A tyrosine on a helix, beside a patch of strand-borne valines, marked the binding site on the target, a type II toxin-antitoxin system RelE/ParE family toxin from unclassified Euryarchaeota. The binder was a 116-residue nanobody. None of its variants was made or tested, and all structures and binding effects were predicted.

Target sequence: MGLRARDIVLSTAAAESLVRLEGSPDPASRSIARRVRSFRSILLADCLHGEVVKKDRIPKALKDRYGLENLFVEDLPSFWRLLYAIVRDRGERYIAVVEIADHKAYDRWFRGRGH

Starting nanobody: QLQLVESGGGLVQAGGSMRLSCAASGTIAYLAMGWHRQAPGKQRELVAKIIDDSTYYDDSVKGRFTISRDNTKNTVYLQMNSLKVEDTAVYYCAAFVFDGDWTNYWGQGTQVTVSS

Structure prediction before any mutation:
């Protein structure tokens, strides 16, 4: 039994990415979107399922953009990554999916930091 | 930036029904959407919220109001049944996203008046 979350919310950037992936004629893109959606039940049951990014290795650009105190990563097909954080609103725990990133975007966020 | 416009309000007799619509200027797919209301002299209060397929209702409207959305039309609905005089308020559509803070986008509101 893992650490539960009340629900999942997205950033505007993540929502836009998911719409583009689902609407793509490319089956690989739709497969990525399907994998993202499959994480809903997994992450609601256990917020800690993703690989933790140590606090000192969270990219400054992501901290500045999202005010993050934590960050987790899930692997997606085709070297895409799901970036999420655990956040609170009025005492309730939520998962905030902040970015759904291809390999290039992921490398750009993590420019040499944390390997 | 996301713009929200409510419609469908008006005058209705107690016990009646009404459906509010909220048209968005962009995609609302995967966003947390909600309805709030504000009666004269009172604070704005959450009425209903929808996140993906999960819905949440204030106890005062549970069983009478239904929130839903049509992502192909970028529209959120509030179906209000068994209306009571105390449901009289300005109803606001809202979008809740996490873009560094909990950011709320609000519509301008639509008046609902329930007469006895």
């Amino acid at each position: 039994m893992g650490l539960r979350a009340r629900d999942i919310v997205l950033s505007t950037a993540a929502a836009e990415s998911l719409v583009r992936l689902e609407g793509s004629p490319d089956p690989a893109s739709r497969s990525i979107a399907r994998r993202v959606r499959s994480f809903r039940s997994i992450l609601l049951a256990d917020c800690l399922h993703g690989e933790v990014v140590k606090k000192d290795r969270i990219p400054k650009a992501l901290k500045d953009r999202y005010g993050l105190e934590n960050l987790f990563v899930e692997d997606l097909p085709s070297f895409w990554r799901l970036l999420y954080a655990i956040v609170r609103d009025r005492g309730e725990r939520y998962i905030a999916v902040v970015e759904i990133a291809d390999h290039k975007a992921y490398d750009r966020w993590f420019r040499g930091r944390g390997h | 930036q996301l713009q929200l416009v409510e419609s469908g309000g008006g005058l209705v007799q107690a016990g009646g029904s009404m459906r509010l619509s909220c048209a968005a200027s962009g995609t609302i797919a995967y966003l947390a959407m909600g309805w709030h209301r504000q009666a004269p002299g009172k604070q704005r209060e959450l009425v209903a919220k929808i996140i993906d397929d999960s819905t949440y209702y204030d106890d005062s409207v549970k069983g009478r109001f239904t929130i839903s959305r049509d992502n192909t039309k970028n529209t959120v609905y509030l179906q209000m049944n068994s209306l009571k005089v105390e449901d009289t308020a300005v109803y606001y559509c809202a979008a809740f996203v996490f873009d560094g803070d909990w950011t709320n986008y609000w519509g301008q509101g639509t008046q609902v008046t329930v007469s006895s």

That tyrosine was Tyr66, counting sequentially along each chain rather than by an antibody scheme. The nanobody's CDR3 loop lay against it and the nearby strands, while CDR1 met the target helix carrying Ala15, Leu18 and Val19. Each variant was compared with the parent sequence, meaning the best design up to that point.

## Variant 1: Phe98Leu

Phe98Leu replaced a CDR3 ring that rested on target Tyr66, Val87 and Ala96. The variant was predicted to bind far less tightly than the parent sequence. It had no reliable placement on the target, which suggested that the starting loop depended on the ring's bulk or shape.

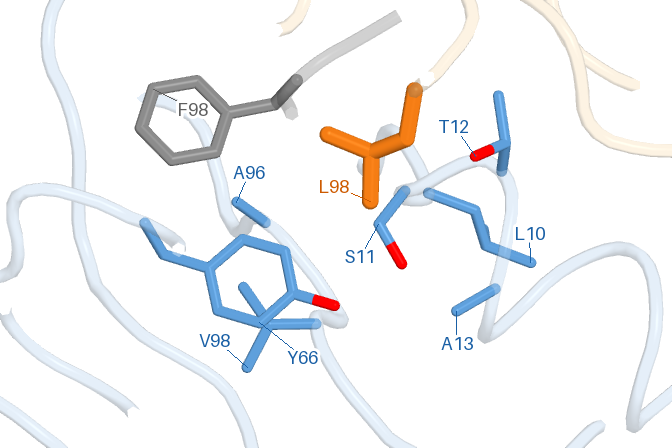
Phe98Leu is overlaid on the parent pose, with the old side chain gray, the new one orange, and target residues including Tyr66, Ala96 and Val98 blue. Dashes in these pictures mark polar contacts in a single prediction; a bond that most other predictions lack is treated as absent in the text.

## Variant 2: Asp99Thr

Asp99Thr changed a CDR3 aspartate that touched target Ser11 and hydrogen-bonded to both the side chain and backbone of Thr12. The predicted effect on binding was strongly detrimental. No dependable pose emerged, though threonine's branching close to the backbone may have suited this loop poorly.

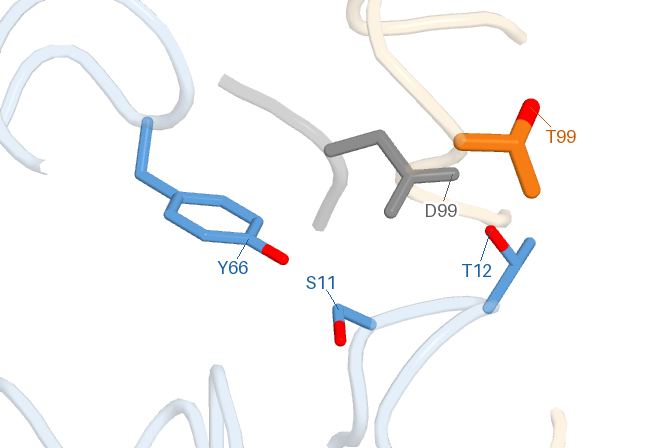
Asp99Thr is overlaid on the parent pose beside target Ser11, Thr12 and Tyr66.

## Variant 3: Trp102Leu

Trp102Leu shrank a CDR3 residue that lay against target Val9, Val87, Asp89 and Tyr94 and hydrogen-bonded to the Arg88 backbone. With this swap, predicted affinity rose sharply, and the variant became the parent sequence.

Leucine kept all four packing partners without the hydrogen bond. Elsewhere, binder Phe98 reached target Val98, while binder Tyr30 lost its bond to target Glu22 and binder Val97 left target Thr12. A smaller hydrophobic side chain probably let the loop settle better against the strands.

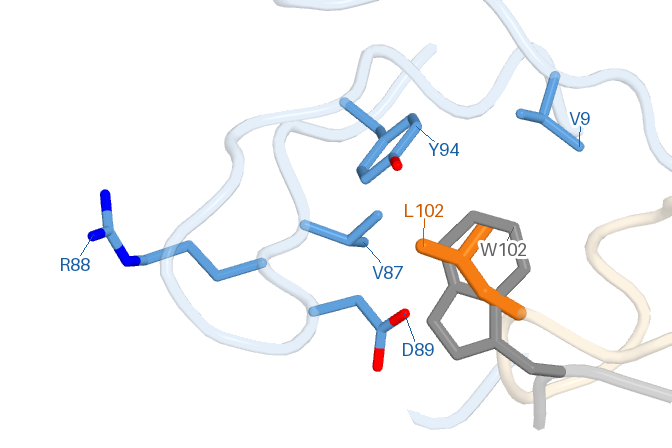
Trp102Leu is shown among target Val9, Val87, Arg88, Asp89 and Tyr94.

## Variant 4: Tyr30Met

Tyr30Met exchanged a CDR1 ring that covered target Leu18 and Val19 for a flexible chain. Upon this swap, the complex was predicted to form less readily. Methionine held Leu18 and reached target Arg37 but lost Val19, so it probably covered the helix less well.

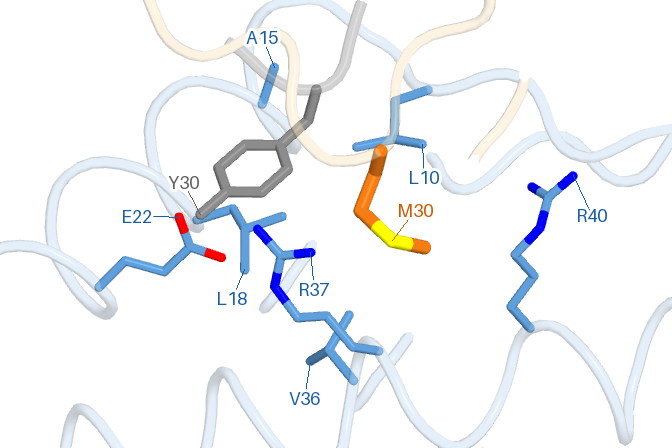
Tyr30Met is shown near target Leu18, Glu22 and Arg37.

## Variant 5: Phe98Leu with Leu102

Phe98Leu was applied where the ring touched target Tyr66, Leu68, Val87, Ala96 and Val98, and the residue's backbone hydrogen-bonded to that of target Leu10. As modeled, the swap appeared to impair binding severely.

Leucine kept the backbone bond and gained target Ser11, but lost Leu68 and Val87. The binder shifted, and its Asp99 came away from target Thr12. In this version of the loop, the ring seemed to help position its neighbor.

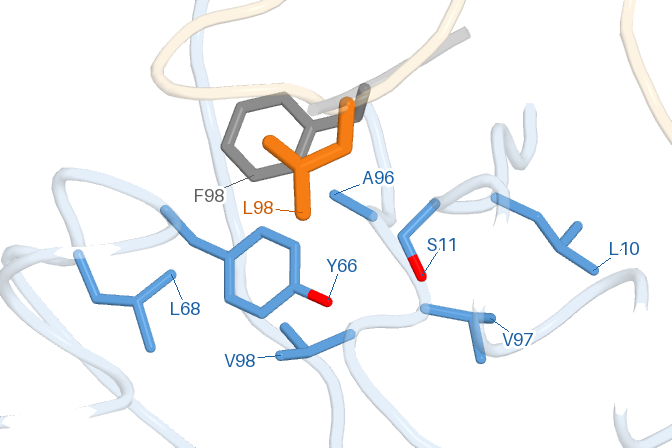
Phe98Leu is shown with target Leu10, Tyr66, Leu68 and Val98.

## Variant 6: Four swaps in CDR3

Phe98Tyr, Asp99Ser, Gly100Ala and Tyr105Trp came together. Phe98 had filled the pocket by target Tyr66, and Asp99 had bonded to target Thr12. Gly100 had only grazed target Arg65 and Tyr66, as Tyr105 had Thr12. Predicted affinity was badly compromised, and no credible pose remained. Burying a hydroxyl at position 98 might have been costly, but no swap could be singled out.

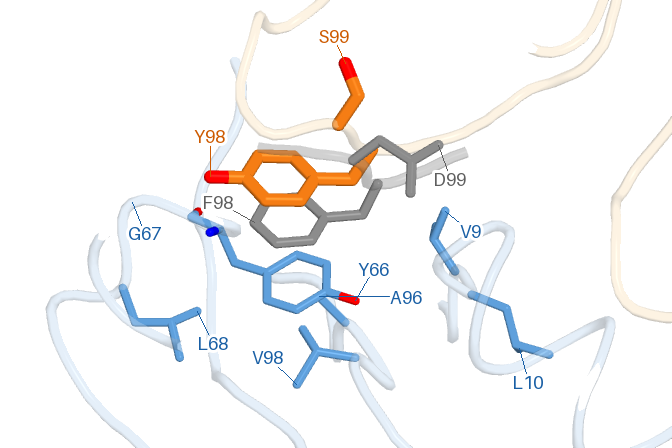
Phe98Tyr and Asp99Ser are overlaid on the parent pose near target Leu10, Tyr66 and Ala96.

## Variant 7: Asp101Gly

Asp101Gly removed a CDR3 side chain that had no lasting contact with the target. The variant was predicted to bind more tightly and became the parent sequence. Gly101 made a backbone-to-backbone hydrogen bond with target Tyr66, and binder Val97 regained target Thr12. Glycine's freedom to adopt unusual backbone angles probably allowed the closer approach.

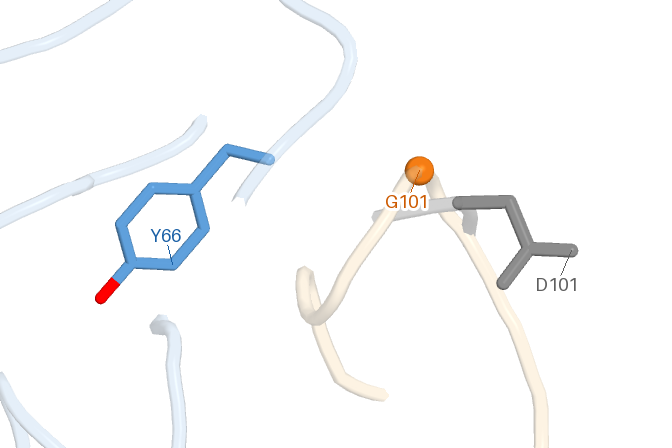
Asp101Gly is shown beside target Tyr66.

## Variant 8: Phe98Leu with Gly101

Phe98Leu again replaced the ring lying among target Tyr66, Leu68, Val87, Ala96 and Val98. Its predicted effect on binding was roughly neutral, and the parent sequence stayed.

Leucine made the same contacts as in variant 5. Target Thr12 lost its hydrogen bonds to binder Asp99 and its contact with binder Val97, but binder Gly100 gained a backbone bond to target Arg65. Backbone bonds from the two glycines may have made the ring dispensable, an example of how a swap's cost could depend on its neighbors.

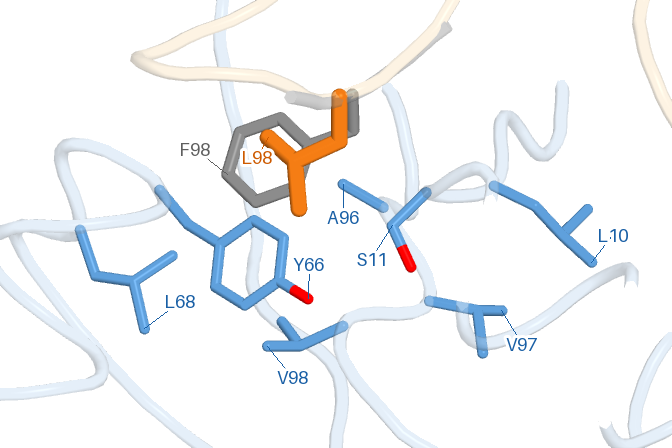
Phe98Leu is shown with target Leu10, Ser11, Tyr66 and Ala96.

## Variant 9: Swaps in CDR1 and CDR3

This variant combined Thr27Tyr, Ala29Gln, Phe96Tyr and Gly100Asp. Thr27 had rested on target Ala15 and Glu16, and Phe96 on target Val9. Ala29 had brushed target Ala15 and Val19, and Gly100 target Arg65 and Tyr66. With these swaps, predicted affinity fell steeply.

Tyr27 lay on target Glu16 and Val19, while Gln29 and Asp100 made only glancing contacts. Tyr96 scarcely reached Val9, and binder Leu102 lost target Tyr94. Looser packing on the strands was a plausible cause, though the swaps were not separated.

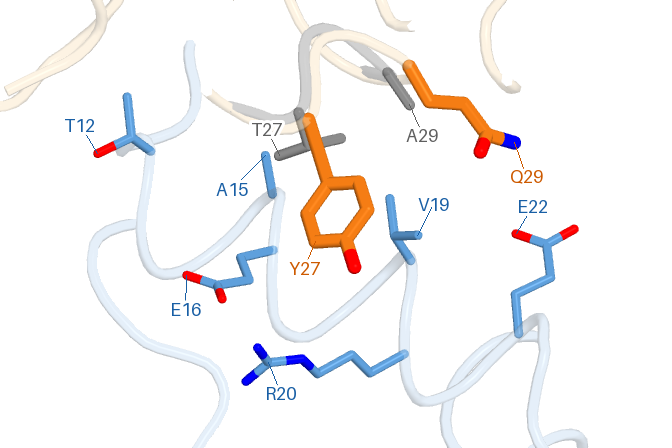
Thr27Tyr and Ala29Gln are shown along target Ala15, Glu16, Val19 and Glu22.

## Variant 10: Swaps in all three loops

Ala29Asp, Tyr30Phe, Ile51Tyr and Phe96Tyr were made at once. Ala29 had skimmed the target helix where Tyr30 covered Leu18 and Val19, Ile51 in CDR2 had just reached target Asp7, and Phe96 had met target Val9. Upon these swaps, the complex was expected to form far less readily. Without a trustworthy pose, contacts could not explain the loss.

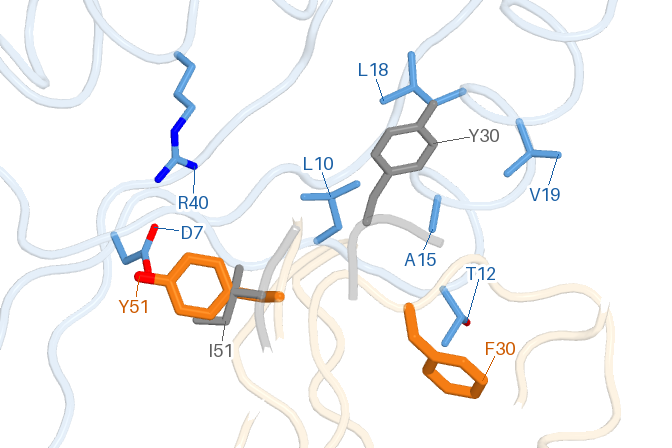
Tyr30Phe and Ile51Tyr are overlaid on the parent pose near target Asp7, Leu18 and Val19.

## Variant 11: Asp99Ser

Asp99Ser, now alone, shortened the residue that hydrogen-bonded to target Thr12. In the model it appeared to leave binding about unaffected, and it was not kept. Serine made no steady contact, binder Val97 left Thr12, and binder Phe98 traded target Val87 for Ser11. The aspartate's bonds thus seemed expendable here, so threonine's earlier cost may have reflected its shape or the different loop around it.

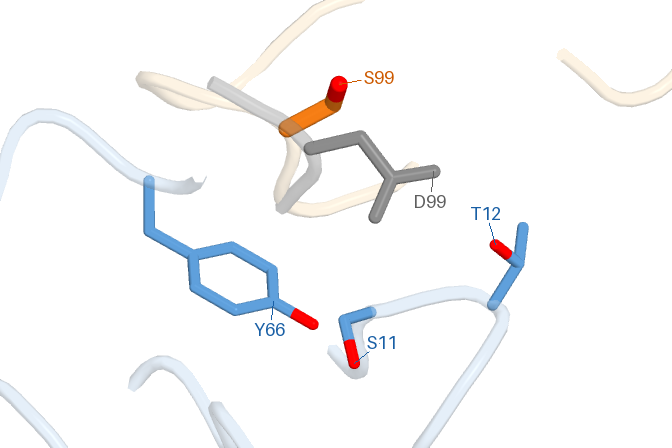
Asp99Ser is shown beside target Ser11, Thr12 and Tyr66.

## Variant 12: Positions 27, 30, 97 and 101

Thr27His, Tyr30Arg, Val97Met and Gly101Glu were combined. The first three positions had lined the target helix from Thr12 to Val19, and Gly101 had bonded to target Tyr66. Computed affinity was severely compromised. The binder moved, leaving His27, Arg30 and Glu101 without stable partners and Met97 faintly touching target Val9 and Leu10. Disturbing both loops together probably cost too many footholds.

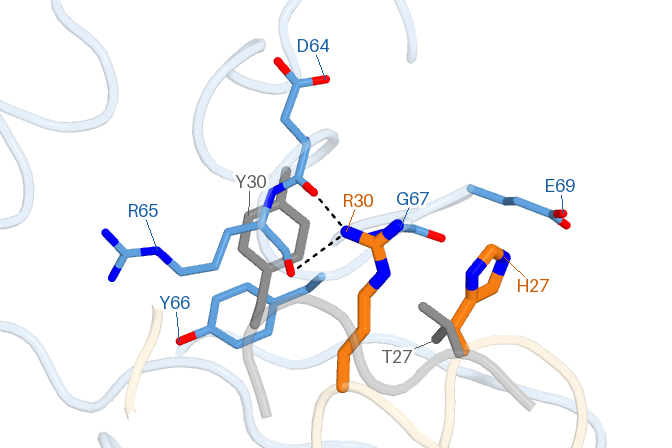
Tyr30Arg and Thr27His are shown with the parent binder overlaid on the new pose, near target Asp64, Arg65, Tyr66 and Glu69.

## Variant 13: Gly100His

Gly100His added a side chain where the binder had lightly touched target Arg65 and Tyr66. The variant was predicted to bind about as tightly as the parent sequence, which was retained. Histidine hydrogen-bonded to the Arg65 backbone, a gain perhaps offset by lost flexibility or by the cost of shedding water.

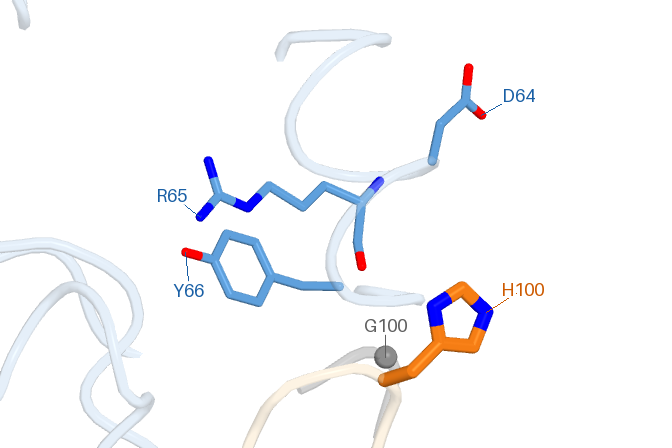
Gly100His is shown with target Asp64, Arg65 and Tyr66.

## Variant 14: Positions 32, 51, 53 and 98

Ala32Asn, Ile51Met, Asp53Gly and Phe98Ile came as a set. Ala32 and Asp53 had lacked steady contacts, Ile51 had grazed target Asp7, and Phe98 had occupied the pocket by target Tyr66. The predicted effect on binding was favorable, and all four swaps entered the parent sequence.

Asn32 hydrogen-bonded to target Asp7 and the Ile8 backbone. Ile98 kept the backbone bond to target Leu10 and nestled against Val9, Leu10, Ser11, Tyr66, Ala96 and Val98. Binder Gly100 gained a backbone bond to target Arg65, binder Val97 left target Thr12, and Met51 and Gly53 added no contacts. A closer fit from target Asp7 to Ser11 was a likely benefit, but the credit belonged to the set.

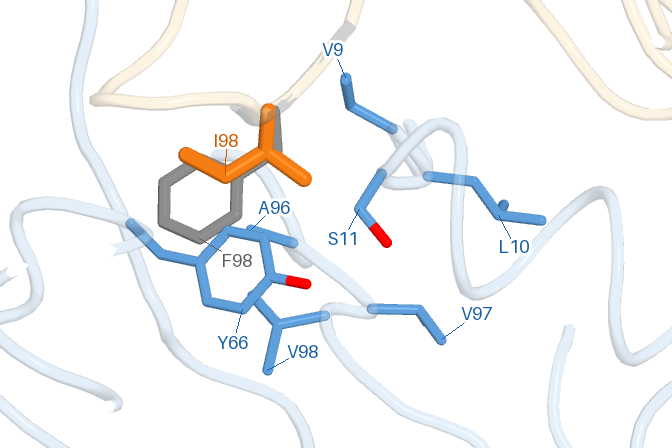
Phe98Ile is shown among target Val9, Leu10, Ser11, Tyr66, Ala96 and Val98.

## Variant 15: Positions 27, 30, 99 and 101

Thr27Asn, Tyr30Phe, Asp99Leu and Gly101Met altered two residues on the target's Ala15 to Val19 stretch and two that bonded to target Thr12 and Tyr66. With these swaps, predicted affinity dropped greatly. The binder could not be placed reliably. Larger side chains may have distorted CDR3, although the CDR1 swaps could also have contributed.

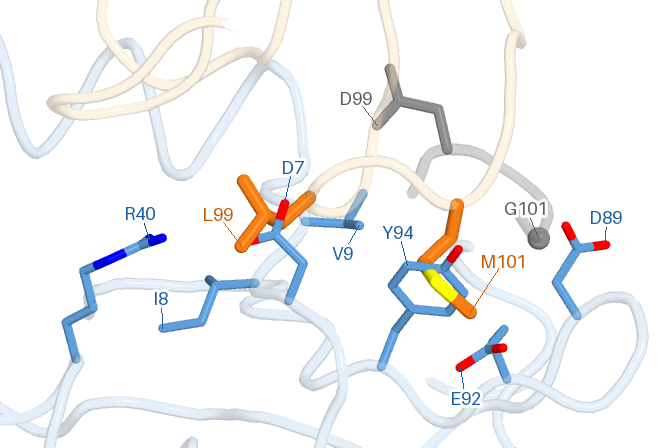
Asp99Leu and Gly101Met are overlaid on the parent pose, with target Asp7, Val9, Asp89 and Tyr94 drawn.

## Variant 16: Tyr30Ile

Tyr30Ile put a branched aliphatic side chain in place of the ring on target Leu18 and Val19. Upon this swap, the complex was predicted to form much less readily. No convincing pose was found. Isoleucine may have been too short, and too bulky near the backbone, to stand in for tyrosine.

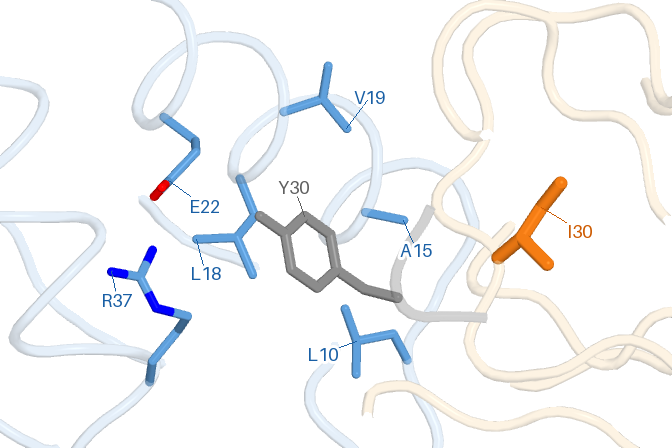
Tyr30Ile is overlaid on the parent pose near target Ala15, Leu18 and Val19.

## Variant 17: Tyr30Leu

Tyr30Leu replaced the same ring on target Leu18 and Val19 with a side chain branched farther from the backbone. The modeled swap appeared to impair binding, and the parent sequence stood. Like methionine, leucine held Leu18 but lost Val19, suggesting that hydrophobicity alone was not enough here.

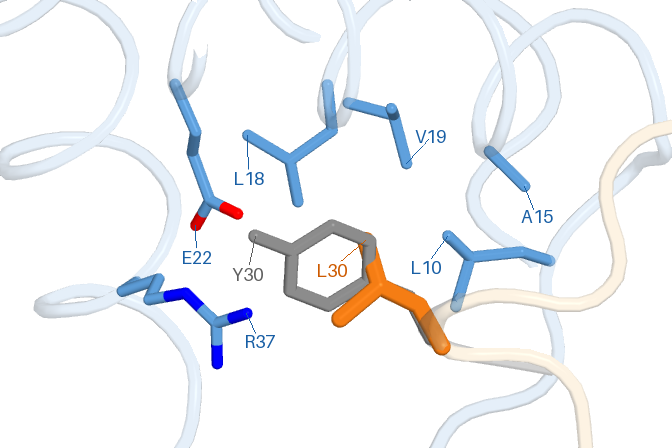
Tyr30Leu is shown near target Leu18, Val19 and Glu22.

## What the predictions favored

The best design was variant 14, predicted to bind far better than the start, with a confidently modeled interface. It carried Ala32Asn, Ile51Met, Asp53Gly, Phe98Ile, Asp101Gly and Trp102Leu.

Final nanobody: QLQLVESGGGLVQAGGSMRLSCAASGTIAYLNMGWHRQAPGKQRELVAKIMDGSTYYDDSVKGRFTISRDNTKNTVYLQMNSLKVEDTAVYYCAAFVIDGGLTNYWGQGTQVTVSS

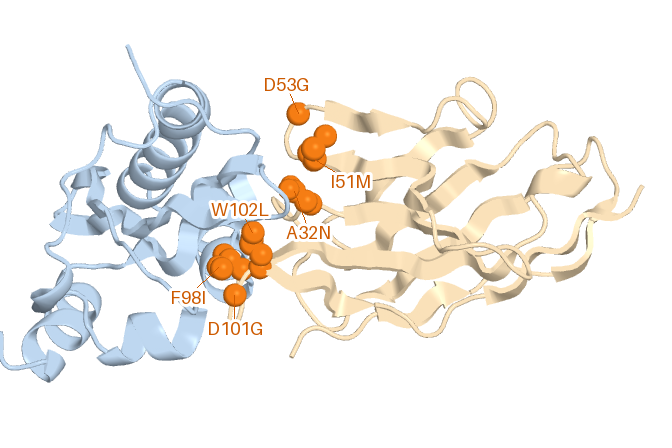
The final complex is shown with the target pale blue, the binder pale orange, and side chains that differ from the start as orange spheres.

The predictions favored a CDR3 that combined hydrophobic packing with backbone hydrogen bonds. Leucine suited binder position 102 better than tryptophan, against target Val9, Val87 and Tyr94, with binder Phe96 alongside. Position 98 called for a hydrophobic side chain among target Tyr66, Ala96 and Val98: phenylalanine, or isoleucine within the final set, with leucine tolerated only once Gly101 was present. Glycines at 100 and 101 bonded to the backbone of target Arg65 and Tyr66, although 100 also accepted histidine. Binder Asp99 bonded to target Thr12 but could give way to serine in the Gly101 loop.

In CDR1, the predictions favored Tyr30 across target Leu18 and Val19. The best design also kept Thr27 and Leu31 on target Ala15 and placed a polar Asn32 by target Asp7 and Ile8. The choices to avoid were methionine, leucine and especially isoleucine at 30, aspartate at 101, and threonine at 99, at least in the starting loop.